A tryptophan in a target loop lay beneath several binder side chains, beside a stretch of β-sheet. The target was a DUF317 domain-containing protein from Streptomyces, and the binder was a nanobody, numbered sequentially here. Structures and binding outcomes were all computed, and none should be taken as an experimental result.

Target: MSTMTAQMSSDGGPWRLYVVLYGETEWPTFRWELPGPVPTGAERRAVLDLLGYEVAPGAAWSWSEDSRDPDDDATATILIAAVGVRPISEGR

Starting nanobody: EVQLVESGGGVVQPGGSLRLSCVASRITSTLFGVAWYRQTPGNQRDWLATILENGNTGYADSVKGRFTVSRDNAKNTVYLQMNSLRPEDTALYYCRDSVNGYWGQGTLVTVSS

In silico complex, binder last:
Amino acid sequence: MSTMTAQMSSDGGPWRLYVVLYGETEWPTFRWELPGPVPTGAERRAVLDLLGYEVAPGAAWSWSEDSRDPDDDATATILIAAVGVRPISEGR
Amino acid sequence: EVQLVESGGGVVQPGGSLRLSCVASRITSTLFGVAWYRQTPGNQRDWLATILENGNTGYADSVKGRFTVSRDNAKNTVYLQMNSLRPEDTALYYCRDSVNGYWGQGTLVTVSS
């Protein structure tokens, strides 16, 4: 019923994708090893599946960006993507 | 190597306020998801509040309305504003980077008349 949030972010280094579990000390997380292009939709779905999650019905990725120093746009860009997710249902 | 450093703890009277700070030891390290916890002797750490890199927040019911978490990316710092403090808020307060798994050393808050 409740939709949880997954976020994927980079500050110019390797991407990381995590499922936000407020109140938990351990979050399902995947870290790419090297900096690289934005992970594709298929890559994101594969990582979510590995973590035990799927994109919730009707959910779409939303993007935001900022500079590391918001007053200095020459500093590293921080890219953040978020999507509603849910645990993978059993029933197959 | 990245370490988190808490500061701002101290002794206040009931009803008082304090602002705690959590800063990464390396200015170039991005703080992605930062959570505040507190701990009393003999007990597990209790989650209080979390702020994500996009500004989204979550709060434990016990502190909702009294505590506010915020961030200042230019200073690479996360704050916990604690208002209407009560004796039961006395604890060692920690911050944690929930994405990378780093903990701070803790800062002591004592609420005592």

Provided the edit T to Q at position 28 in CDR1 was present, the binder's predicted hold stayed about the same. Threonine had only grazed target D11 and R68, and glutamine found no lasting partner. The starting sequence remained the working design.

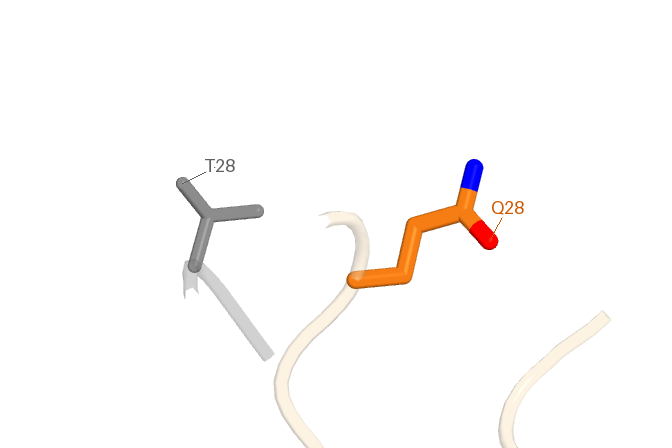
T to Q at position 28, with the old binder overlaid on the new pose, the old side chain gray, the new one orange and no target residue (blue in close-ups) near enough to draw. Here and below, any dashes link polar atoms that lie close in one sampled model; the description keeps to bonds found in a majority of the models.

With T to S at position 28, the modelled interaction was essentially undisturbed. Serine hydrogen-bonded to target R68 through its backbone, which requires no particular side chain. The edit was not kept.

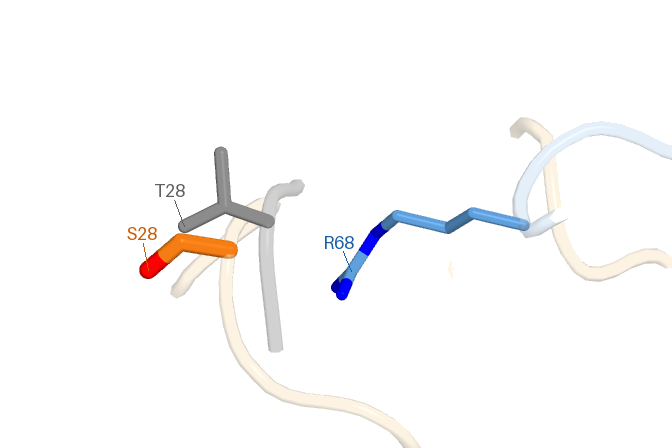
T to S at position 28, with target R68.

Following S to L at position 29 in CDR1 and L to D at position 52 in CDR2, the complex was predicted to be far less stable, and both edits were dropped. No reliable pose emerged. Binder S29 had merely brushed target R68, whereas L52 had rested on target V20 and W27. Burying a charge against those hydrophobic residues was a plausible cause, though neither edit was tested alone.

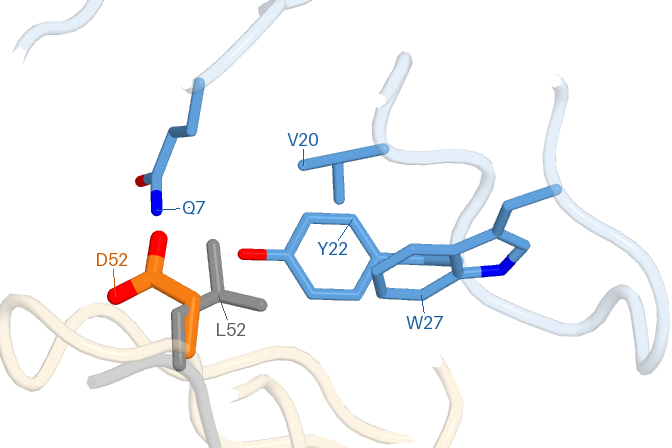
L to D at position 52, overlaid on the earlier pose, with target Q7, V20, Y22 and W27.

When G to A at position 33 in CDR1 and N to V at position 54 in CDR2 were made, binding was predicted to be better. Alanine placed a methyl group on target W27, where glycine had made no consistent contact. Valine gave up asparagine's hydrogen bond to target Q7 but still lay against I80, a suitably nonpolar neighbor. Either edit could have supplied the gain, and both entered the working design.

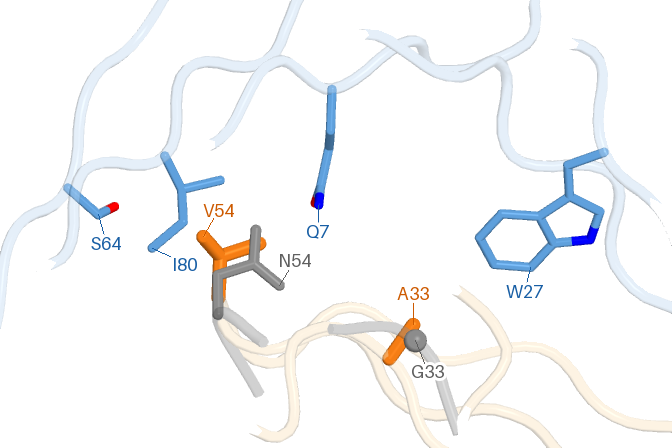
G to A at position 33 and N to V at position 54, with target Q7, W27, S64 and I80.

With S to Q at position 98 in CDR3, the binder's predicted hold tightened. Glutamine preserved serine's contact with target W27 and added a hydrogen bond to the backbone of target E24, probably thanks to its longer reach. This became the working design.

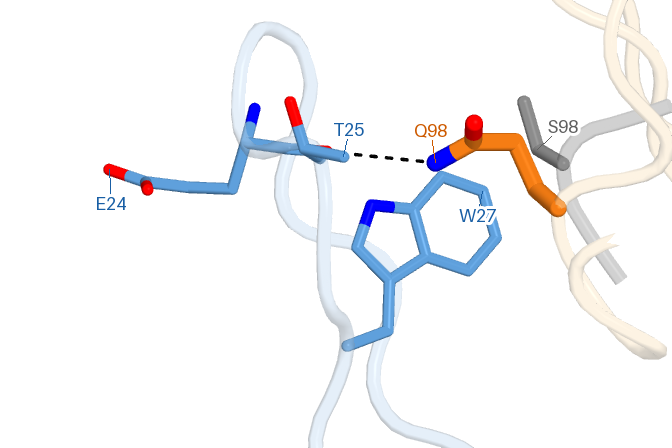
S to Q at position 98, with target E24, T25 and W27.

After T to G at position 28, the computed interaction was largely unchanged. The working design's T28 now had a backbone hydrogen bond to target R68, and glycine maintained it with no side chain at all. Threonine stayed.

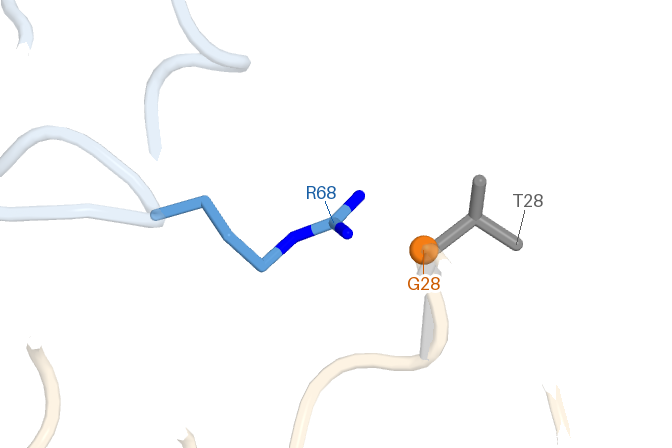
T to G at position 28, with target R68.

Following E to Q at position 53 in CDR2 and Q to W at position 98, the modelled complex was much less stable. It had no dependable pose to inspect. Binder E53 had hydrogen-bonded to target Q7 and Y18, and Q98 to the E24 backbone. A bulky indole may have fitted poorly beside target W27, but the blame could not be divided, and both edits were discarded.

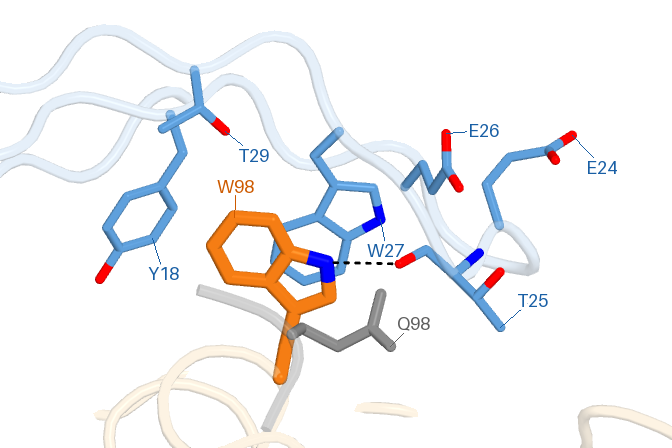
Q to W at position 98, with target Y18, E24, T25, E26, W27 and T29.

Once E to Y at position 53 was made, binding was expected to be far better. Tyrosine traded glutamate's hydrogen bonds to target Q7 and Y18 for one to D66, and extended its packing from I80 to I78 and D66. A ring tipped with a hydroxyl seemed well matched to isoleucines bordered by an acid. Binder F32 also settled onto both isoleucines, and framework Y37 gained a hydrogen bond to target T25. The edit joined the working design.

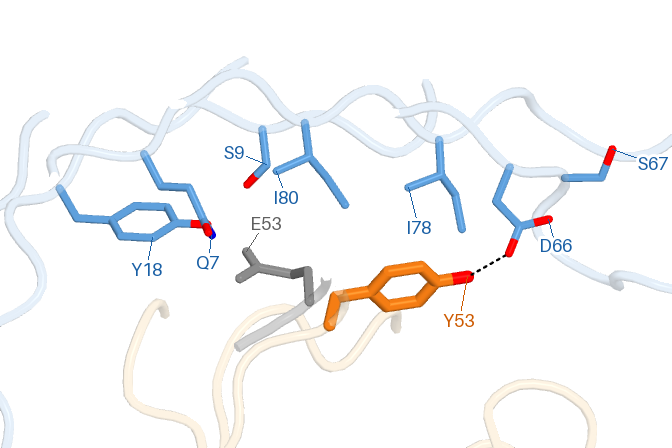
E to Y at position 53, with target Q7, S9, Y18, D66, I78 and I80.

With F to M at position 32 in CDR1 and Y to G at position 53, the predicted hold loosened sharply. Methionine gained a backbone hydrogen bond to target Q7 but lost phenylalanine's contacts with S10 and I78. Glycine lost the bond to target D66 and scarcely reached I80. Removing both rings probably left the isoleucines poorly covered. Neither edit was kept.

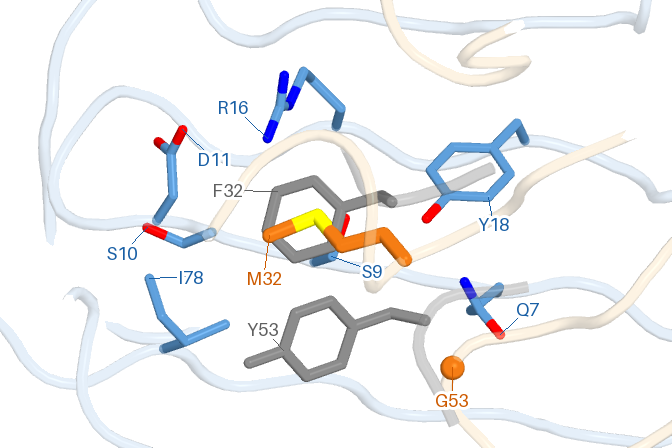
F to M at position 32 and Y to G at position 53, with target Q7, S9, S10, D11 and I78.

Given G to V at position 58 in CDR2, the modelled interaction held roughly level. Valine leaned on target Y22, which glycine had hardly touched, but the added contact brought no clear benefit. Glycine remained.

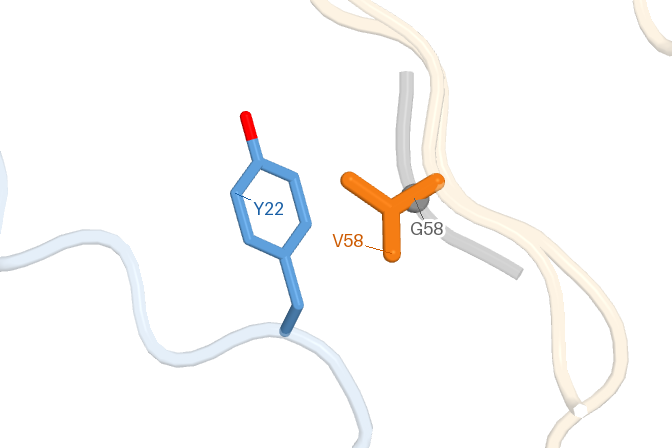
G to V at position 58, with target Y22.

Following T to V at position 30 in CDR1 and V to L at position 99 in CDR3, the complex was predicted to be about equally stable. Binder V30 lost threonine's hydrogen bond to target D11 but added packing on I78. Binder L99 stayed on target Y18, reached W27 and switched its backbone hydrogen bond from R31 to R16. Gains and losses may have cancelled, and the working design stood.

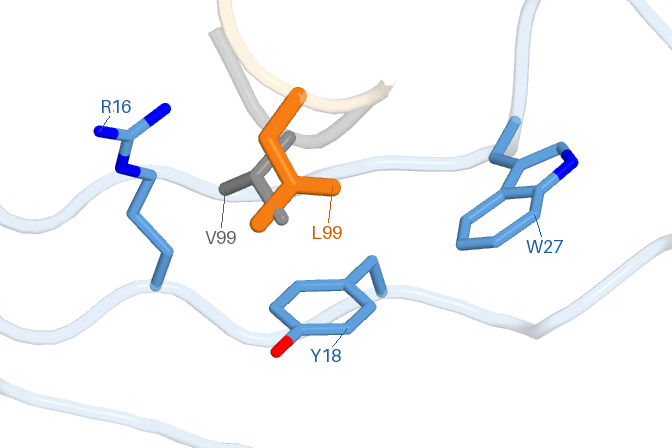
V to L at position 99, with target R16, Y18 and W27.

When T to S at position 28 was made again, in the newer working design, predicted binding was comparable. The backbone bond to target R68 faded to a glancing contact, suggesting that it contributed little. Serine was not adopted.

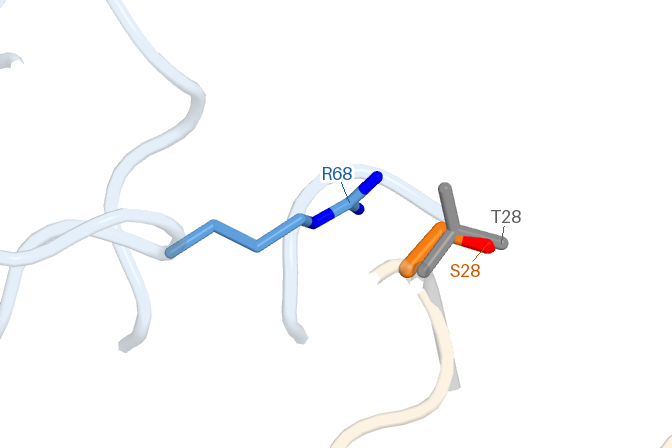
T to S at position 28, with target R68.

With N to D at position 56 in CDR2 and V to R at position 99, the binder's computed hold loosened. Position 56 only skimmed target Y22 before and after. Arginine formed new hydrogen bonds to target S9 and the P14 backbone, but brought its positive charge close to target R16, where valine had simply packed. Repulsion may have outweighed those bonds, although the aspartate could also have contributed. Both edits were left behind.

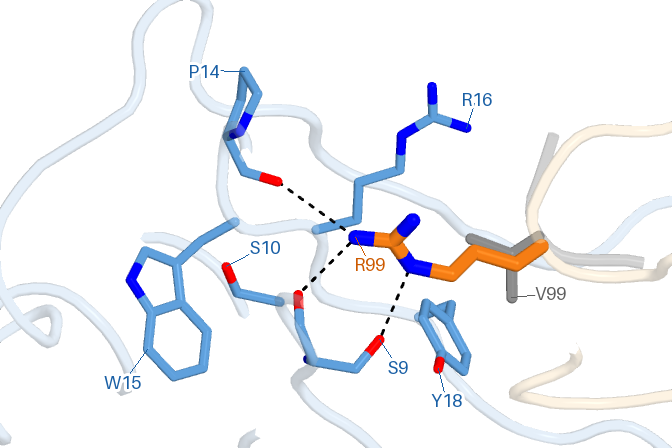
V to R at position 99, with target S9, S10, P14, W15, R16 and Y18.

After T to Y at position 28, the predicted interaction was little changed. The backbone bond to target R68 persisted, and a new salt bridge between binder R26 and target D69 brought no evident gain. The edit was set aside.

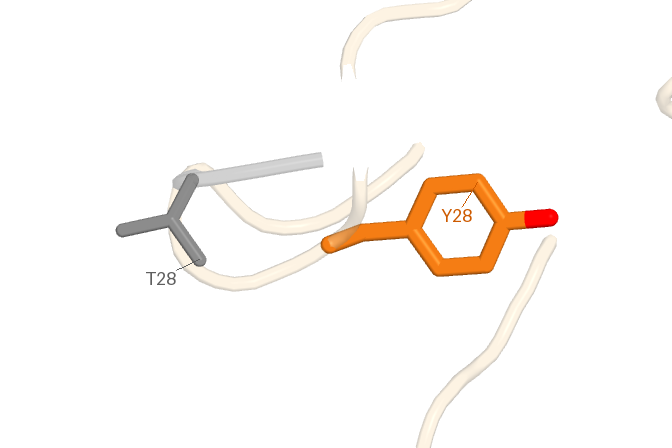
T to Y at position 28, with the old binder overlaid on the new pose and no target residue near enough to draw.

Following T to D at position 28, the modelled complex was about as stable as before. Aspartate might have paired with target R68, but it showed only the same backbone bond as threonine, which was retained.

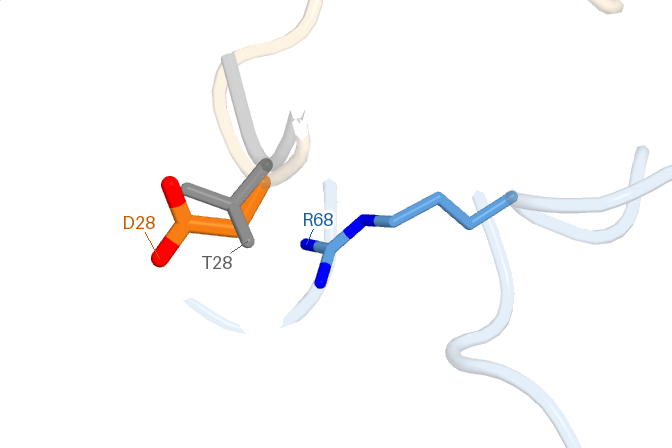
T to D at position 28, with target R68.

When L to M at position 52 was made, binding was expected to be comparable. Methionine covered target V20 and W27 as leucine had, consistent with a preference for nonpolar side chains there, while binder Q98 lost its bond to the target E24 backbone. Leucine stayed.

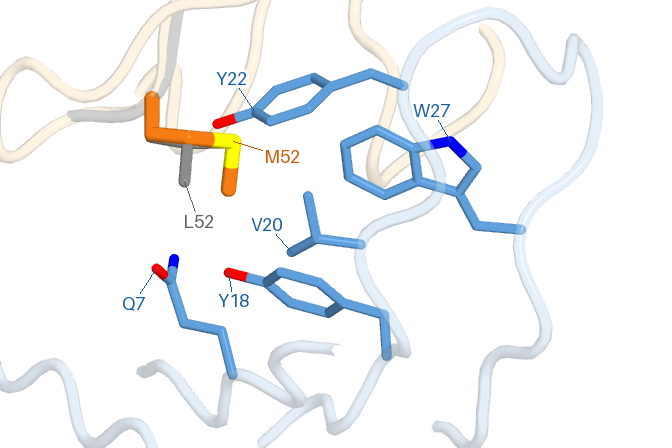
L to M at position 52, with target Q7, Y18, V20, Y22 and W27.

The best design overall carried G to A at position 33, E to Y at position 53, N to V at position 54 and S to Q at position 98. It was predicted to bind far better than the start, with a confidently modelled interface.

Final nanobody: EVQLVESGGGVVQPGGSLRLSCVASRITSTLFAVAWYRQTPGNQRDWLATILYVGNTGYADSVKGRFTVSRDNAKNTVYLQMNSLRPEDTALYYCRDQVNGYWGQGTLVTVSS

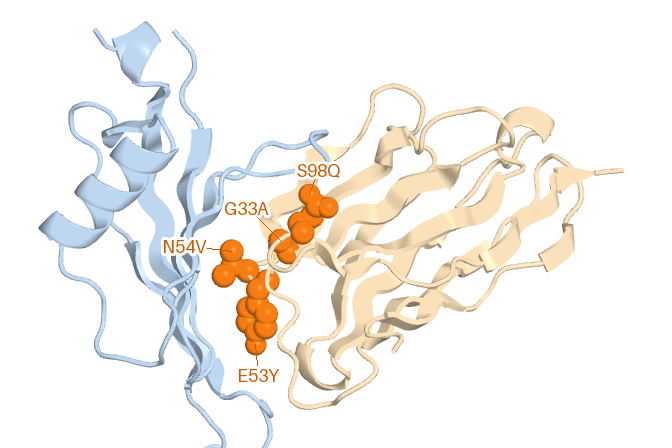
The final complex, with the target pale blue, the binder pale orange and the side chains that differ from the start as orange spheres.

The predictions favored a binder that covered two hydrophobic patches. Over target I78 and I80, they favored tyrosine at binder position 53, bonded to target D66, with F32 and V54 alongside. Around target W27, they favored A33, leucine or methionine at 52, and a glutamine at 98 that reached the target's loop backbone. Valine at 99 suited target Y18, and leucine was tolerated in a paired edit. Binder Y37, W47, T50 and R96 lined the target loop from Y22 to W27 but were never varied, while positions 28 and 58 offered no clear gain.

Judging only from paired edits, the predictions argued against a charge at 52, a bulky ring at 98, a positive charge at 99 beside target R16, and the loss of both aromatic rings at 32 and 53.